The target is a bacterial PPOX class probable F420-dependent enzyme.

Target sequence: MADFEMGTEQREAFLADLHVGVLAIERDGKGPLAVPIWYAYADGDVLISMAADSAKTTLLRRAGRATMTVQDERPPYRYVSVEGPVSIEAYDDVDAYDIEAVAKRYLGDEAGAQYAAANPSWEGTVIARITPERWLTVDYGAG

Starting binder: GSLTVEQVEKIAQLVIKQNGGKLTARTFAILQALVAQAPDDNPDNDDEEEQEKFEELAESLSEAYEESLEESLSSR

Modelled complex:
Amino acid sequence: MADFEMGTEQREAFLADLHVGVLAIERDGKGPLAVPIWYAYADGDVLISMAADSAKTTLLRRAGRATMTVQDERPPYRYVSVEGPVSIEAYDDVDAYDIEAVAKRYLGDEAGAQYAAANPSWEGTVIARITPERWLTVDYGAG
Amino acid sequence: GSLTVEQVEKIAQLVIKQNGGKLTARTFAILQALVAQAPDDNPDNDDEEEQEKFEELAESLSEAYEESLEESLSSR
Repeated sequence: MADFEMGTEQREAFLADLHVGVLAIERDGKGPLAVPIWYAYADGDVLISMAADSAKTTLLRRAGRATMTVQDERPPYRYVSVEGPVSIEAYDDVDAYDIEAVAKRYLGDEAGAQYAAANPSWEGTVIARITPERWLTVDYGAG
Repeated sequence: GSLTVEQVEKIAQLVIKQNGGKLTARTFAILQALVAQAPDDNPDNDDEEEQEKFEELAESLSEAYEESLEESLSSR
């Protein structure tokens, strides 16, 4: 039988490639909040910037865990879903995440620089760090 | 730090301009994520005027993407 599960290097390479992810966060008594979002994958962790006072940040602090799902919508169709505990850290304390570098990666050099320049200090920005504990992976191109 | 709808719109227009007035599916997904993550994204939060502005921006991006698809299909 074909085994579509990715190996460790394959799933990490997939997360490290450029994708828009879906962040899913538990809400008490409701379906989870699920939103498309930019992310970085660094040092084995998923990193996401957000405003310290945003709804996402509030829900993450309460839940203490999150899921990130990332897919390639083109054949052969692949996806990686990771779940794990979340820590919230001040932006200035997270060397592996640079707002301008991430924005340039998604938007290109000029528009990414404009994104980073739009907020002069990014004061009040935190980084949500998901440490992967559980993986669900599919590569329909695997044979 | 969040961005205003006006800042997000300017950034989106710059991306479109850099791609020759076109949006690929990948660029459209990237810009949709930008629009989704810029405001307070909690569906229970109810700033109707700001939400309406972001909804209008999302619709404008969809229209730009539809135009890009039509131009691609008609070019030879």

All the structures and binding outcomes here are computer predictions, with nothing measured at the bench.

The first variant changes the binder's valine 15 to methionine and aspartate 44 to glutamate, and the predicted effect, in a word, is neutral. Met15 rests against the target's Leu107 just as valine does, while Glu44 gives up a salt bridge to the target's Arg27. The longer side chains bring no net benefit, so the starting design remains the incumbent.

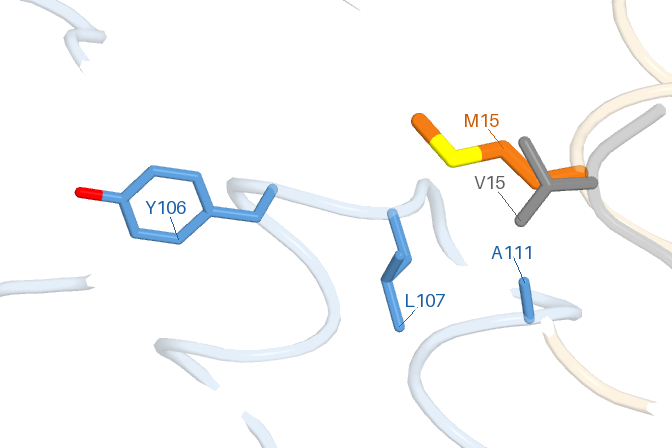
Valine 15 to methionine near the target's Tyr106, Leu107 and Ala111, with the old side chain in gray, the new in orange and target residues in blue. Dashes in these pictures mark polar contacts in a single prediction; only those that persist from model to model count as bonds in the text.

After valine 15 to tryptophan and proline 43 to leucine, the binder is predicted to lose affinity relative to the incumbent. Trp15 still meets the target's Leu107, and Leu43 only grazes the target. A bulky indole may fit less comfortably than a slim aliphatic chain, though the proline replacement could also be responsible.

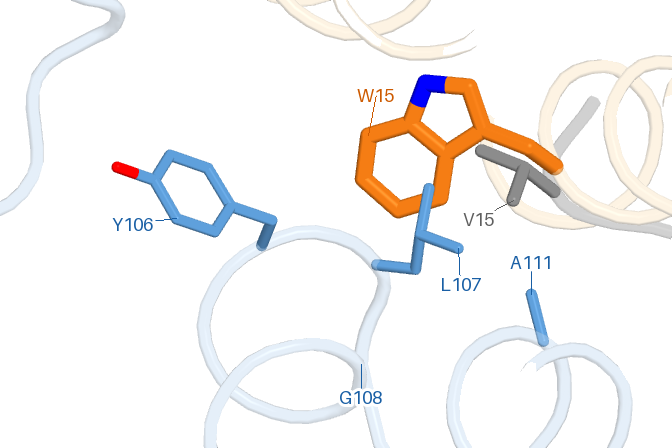
Valine 15 to tryptophan beside the target's Tyr106, Leu107, Gly108 and Ala111.

Checked in silico, isoleucine 30 to leucine with asparagine 42 to threonine looks like a large downgrade. Ile30, in the binder's second helix, lies against the target's Trp38 and Tyr106 and makes a backbone hydrogen bond to Trp38. Leu30 keeps Tyr106 and reaches Val20 but loses Trp38 entirely, suggesting that the position of the side chain's branch matters. Position 42 skims the target's Ala55 either way.

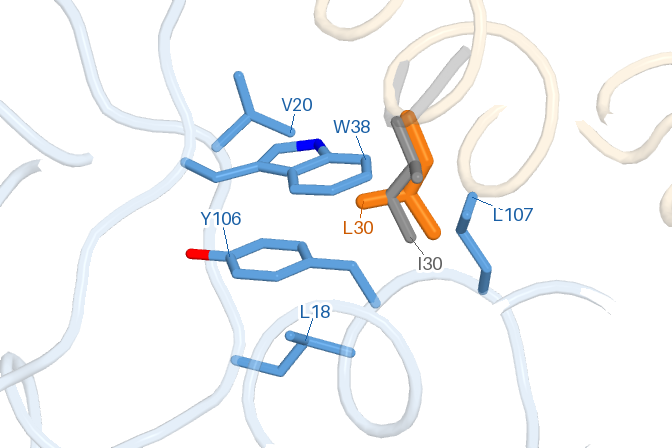
Isoleucine 30 to leucine among the target's Val20, Trp38 and Tyr106.

With leucine 3 to phenylalanine and asparagine 42 to threonine, the modelled interaction is essentially unaffected. Phe3 covers the same hydrophobic patch as leucine, the target's Tyr115, Ala118 and Trp122. Thr42 meets the target's Asp53, while the binder's Gly1 and Gln37 lose hydrogen bonds. Since Thr42 is tolerated here, Leu30 is the likelier cause of the previous drop.

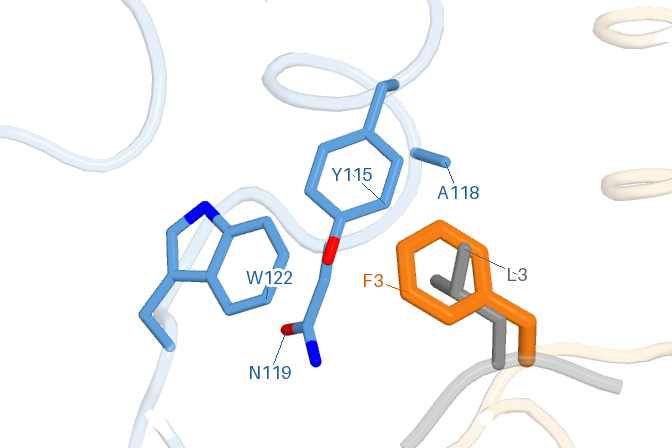
Leucine 3 to phenylalanine by the target's Tyr115, Ala118 and Trp122.

Summed up in a word, the prediction for leucine 34 to methionine with proline 43 to aspartate is better. Met34 keeps leucine's contacts with the target's Trp38 and Tyr115 and extends to Leu107, while position 43 has no lasting contact before or after. Flexible methionine plausibly fills this hydrophobic space more fully, although the pairing leaves the credit uncertain. Both substitutions enter the incumbent.

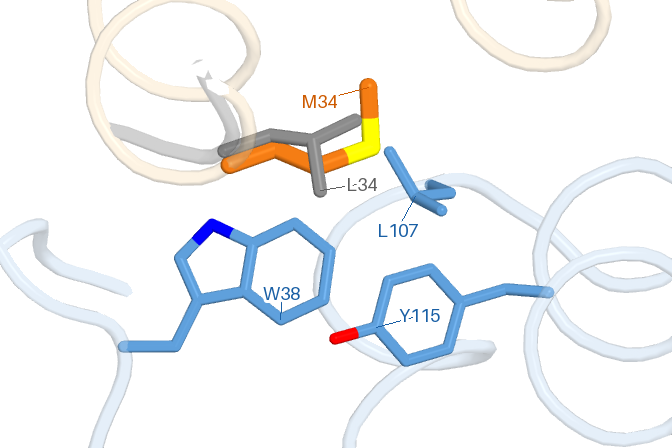
Leucine 34 to methionine amid the target's Trp38, Leu107 and Tyr115.

Following glutamine 37 to methionine and aspartate 44 to lysine, predicted affinity is level with the incumbent's. Met37 trades a hydrogen bond to the target's Trp38 backbone for nonpolar contact with Ile37, still touching Trp38, and the exchange may simply balance out. Lys44 finds no steady partner. Neither substitution is kept.

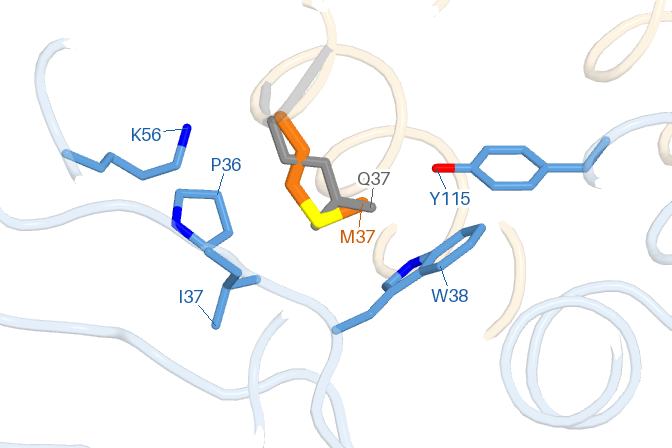
Glutamine 37 to methionine near the target's Pro36, Ile37 and Trp38.

Lysine 10 to threonine plus leucine 31 to threonine comes out of the calculation as a downgrade. The original side chains only brush the target's Gln114 and Leu107, respectively, and the threonines fall short. The binder's Val15 and Ala36 also lose their contacts, so one or both of the replaced residues may help position the helices.

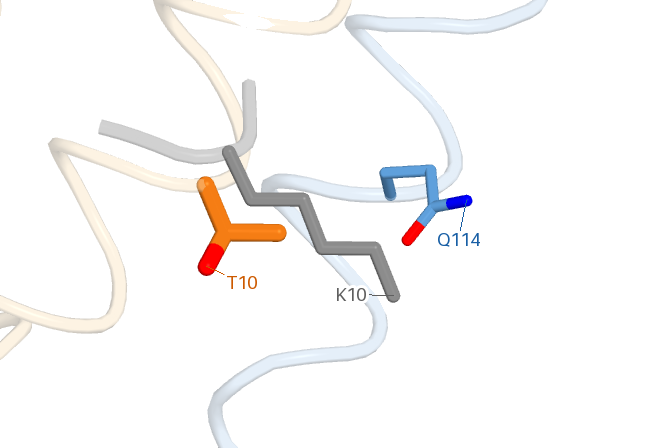
Lysine 10 to threonine near the target's Gln114.

In the variant with leucine 3 to phenylalanine and aspartate 40 to glutamine, interaction is predicted to be disfavoured. Phe3 holds the aromatic patch but loses the target's Asn119, and the binder's first two residues lose backbone hydrogen bonds. Gln40 removes a negative charge near the target's Asp53 but makes no contact. The loosened N-terminus may outweigh that relief.

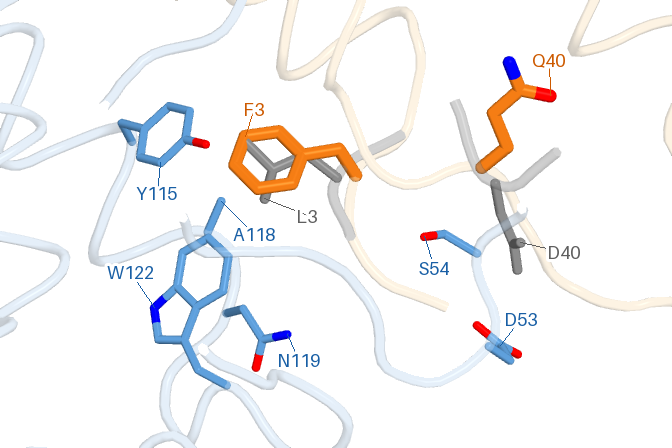
Leucine 3 to phenylalanine and aspartate 40 to glutamine, with the target's Asp53, Tyr115, Asn119 and Trp122.

The short verdict on alanine 33 to tryptophan with glutamine 37 to methionine is far worse predicted binding. The model can no longer place the binder reliably. Ala33 sits against the target's Val20, Pro36 and Ile37, where an indole probably has no room. Met37 alongside Lys44 is tolerated in this same incumbent, which points toward the tryptophan.

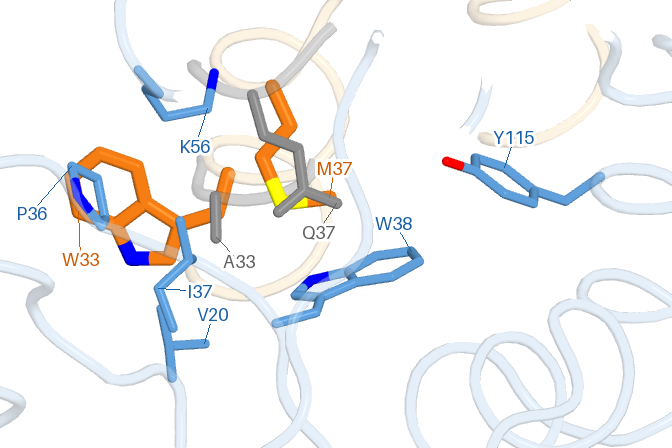
Alanine 33 to tryptophan and glutamine 37 to methionine, with the target's Val20, Pro36, Ile37 and Trp38.

After glycine 1 to phenylalanine and arginine 26 to lysine, affinity is expected to match the incumbent's. Phe1 loses backbone hydrogen bonds to the target's Glu123 and Gly124. Lys26 preserves the hydrogen bond to the target's Leu18 backbone and no longer sits close to its positively charged Arg74. Losses and gains may cancel, and the incumbent stands.

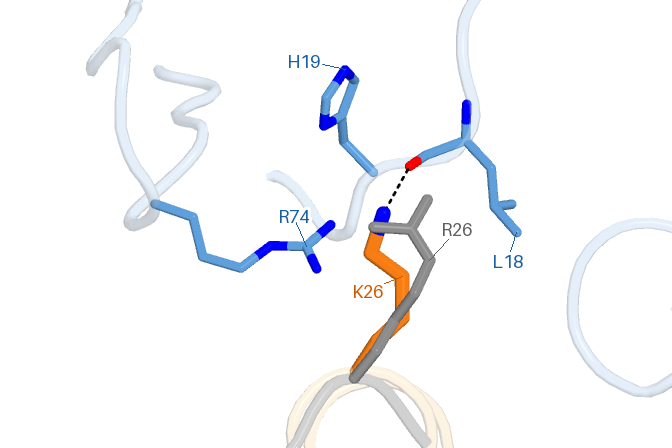
Arginine 26 to lysine near the target's Leu18, His19 and Arg74.

Run through the model, serine 2 to lysine with proline 39 to valine looks like an upgrade. Lys2 retains the backbone hydrogen bond to the target's Asn119 and adds a salt bridge to its Asp53. Val39 makes no steady contact, but removing proline may let the second helix settle differently: the binder's Asp40 now pairs with the target's Lys56, and Asp41 bonds to the target's Ala51 backbone. Either substitution could contribute, and both are carried forward.

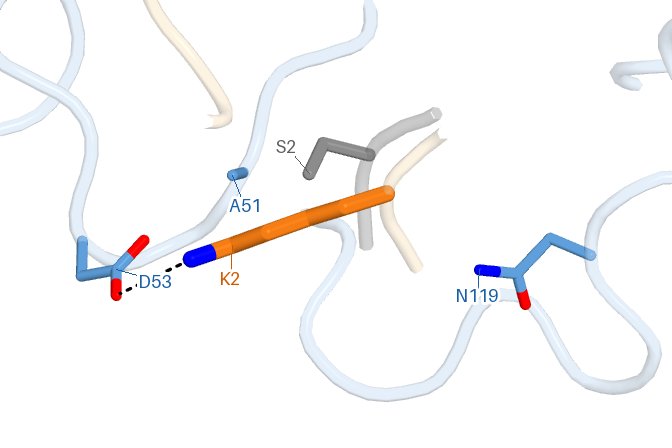
Serine 2 to lysine beside the target's Ala51, Asp53 and Asn119.

Under alanine 29 to glycine and leucine 31 to arginine, the computed interaction is strongly disfavoured. The original residues only lightly touch the target's Val20 and Leu107, respectively, yet the variant has no dependable docked position. Glycine may destabilize the helix, and arginine brings charge into a hydrophobic neighbourhood.

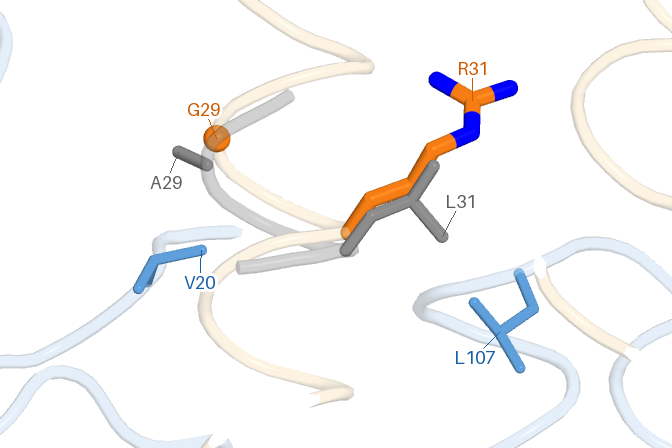
Alanine 29 to glycine and leucine 31 to arginine, with the target's Val20 and Leu107.

For leucine 3 to valine with leucine 31 to phenylalanine, the prediction boils down to much worse. The shorter Val3 misses the target's Trp122, and the binder's Lys2 loses its hydrogen bond to the target's Asn119. Phe31 makes fuller contact with the target's Leu107, but every variant replacing Leu31 has lost ground, so either position could be at fault.

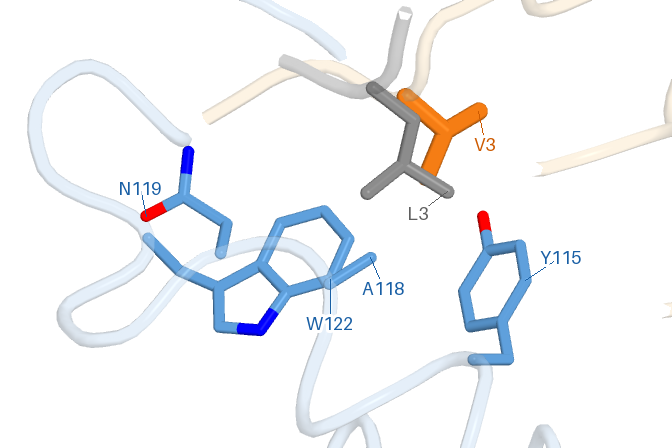
Leucine 3 to valine by the target's Tyr115, Ala118, Asn119 and Trp122.

With leucine 14 to glutamate and alanine 33 to leucine, the binder shows a large loss in predicted affinity. Glu14 keeps leucine's neighbours, the target's Glu110, Ala111 and Gln114, and hydrogen-bonds to Gln114, but its charge probably repels Glu110. Leu33 adds the target's Val20 and Trp38 to its contacts, yet may crowd a spot suited to alanine. More contact need not mean a better fit.

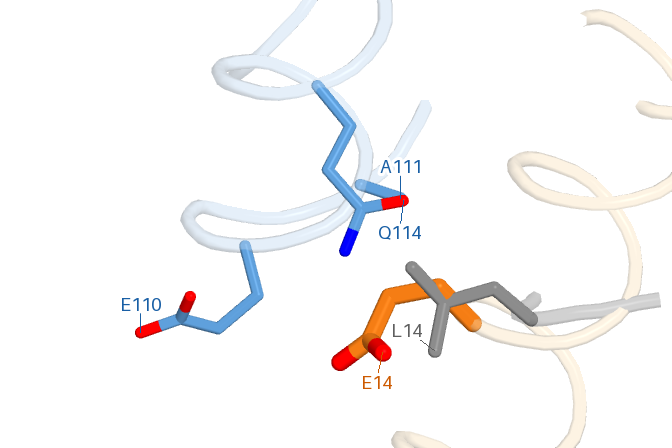
Leucine 14 to glutamate facing the target's Glu110, Ala111 and Gln114.

Checked in silico on the current incumbent, glutamine 37 to methionine with aspartate 44 to lysine looks like an upgrade. Met37 swaps a hydrogen bond to the target's Ser49 backbone for contact with Ile37 and Trp38, and Lys44 now reaches the target's Asp53. The same pair is neutral before Lys2 and Val39 arrive. Perhaps it helps now because glutamine has already lost its bond to Trp38 and lysine has a partner. Both join the incumbent.

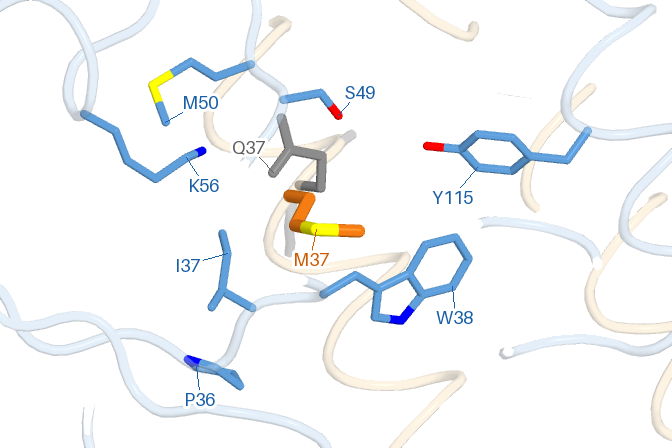
Glutamine 37 to methionine near the target's Ile37, Trp38 and Ser49.

In the variant with phenylalanine 28 to histidine and aspartate 40 to glutamine, the modelled interaction is favoured. Gln40 replaces the salt bridge to the target's Lys56 with a hydrogen bond and lies against the target's Val35, while the binder's Asp43 and Lys44 settle against the target's loop around Ala55. Position 28 has no steady contact either way. Given Gln40's earlier appearance in a losing variant, the gain may depend on its new surroundings or on His28. Both are kept.

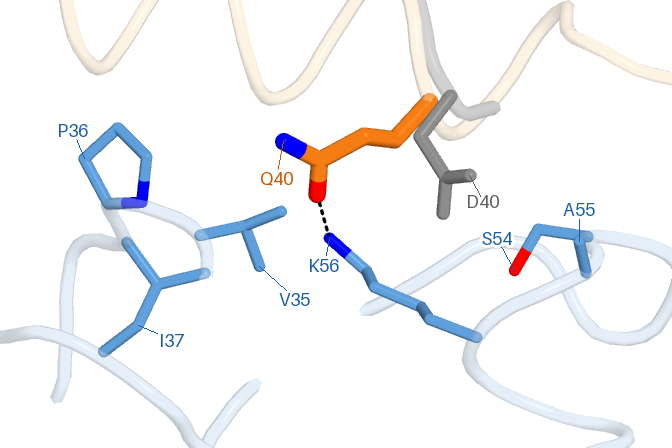
Aspartate 40 to glutamine near the target's Val35, Ala55 and Lys56.

In a word, glutamine 51 to glutamate with arginine 76 to glutamine is predicted to be neutral. These positions, in the binder's third helix and at its tail, have no steady contact with the target before or after. The incumbent stays.

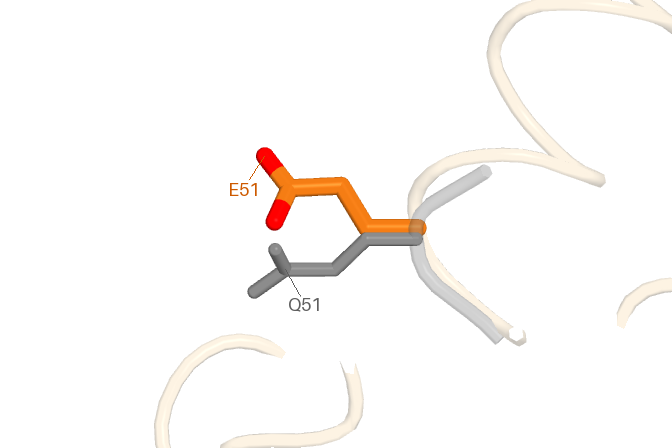
Glutamine 51 to glutamate, with no target residue close enough to draw.

After lysine 53 to glutamine and glutamate 63 to alanine, computed affinity is on par with the incumbent's. Both sit in the binder's third helix, off the interface, which probably explains why removing their charges matters so little. Neither is adopted.

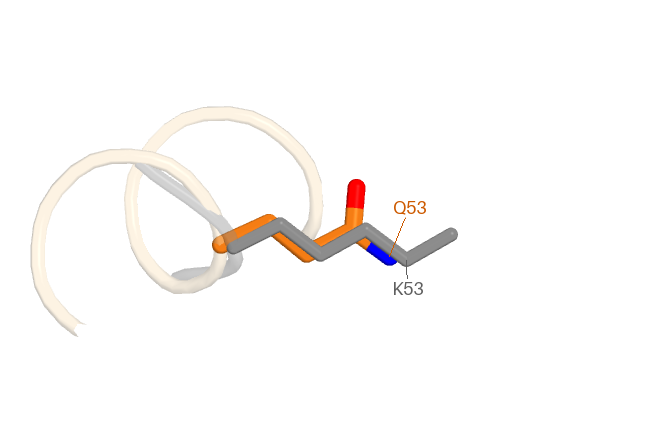
Lysine 53 to glutamine, with no target residue near enough to show.

The best design overall carries Lys2, His28, Met34, Met37, Val39, Gln40, Asp43 and Lys44. It has a confidently modelled interface and is predicted to bind far better than the start.

Final binder: GKLTVEQVEKIAQLVIKQNGGKLTARTHAILQAMVAMAVQDNDKNDDEEEQEKFEELAESLSEAYEESLEESLSSR

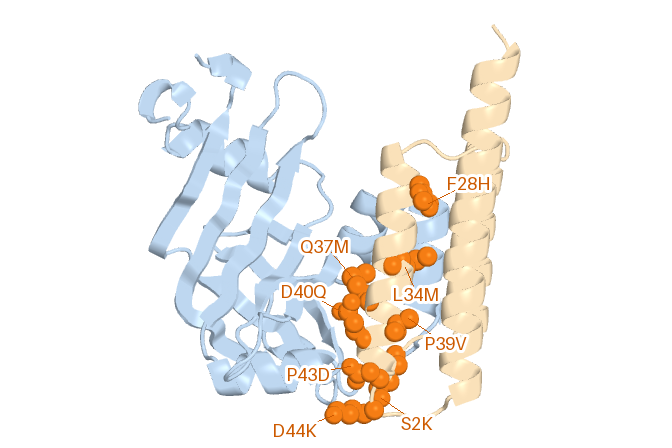
The final complex, with the target in pale blue, the binder in pale orange and side chains that differ from the start as orange spheres.

For this target, the predictions favour a closely fitted hydrophobic centre, though paired substitutions make individual preferences tentative. The binder's Ile30, Met34 and Met37 surround the target's Trp38, with a branched isoleucine at 30 and flexible methionines at the other two. Binder Leu3 reaches the target's Tyr115 and Trp122, while Ile11, Leu14 and Val15 offer aliphatic surfaces along the target's helix from Leu107 to Tyr115. At the edges, the favoured design has Lys2 opposite the target's Asp53, polar Gln40 at its Lys56, and Asp43 and Lys44 against its loop around Ala55.

The predictions argue against enlarging the binder's Ala33, swapping Ile30 for leucine, shortening Leu3 or replacing Leu31. They also caution against tryptophan at 15, glycine at 29 and negative charge at 14, opposite the target's Glu110. The substitutions tried in the third helix and tail make little predicted difference.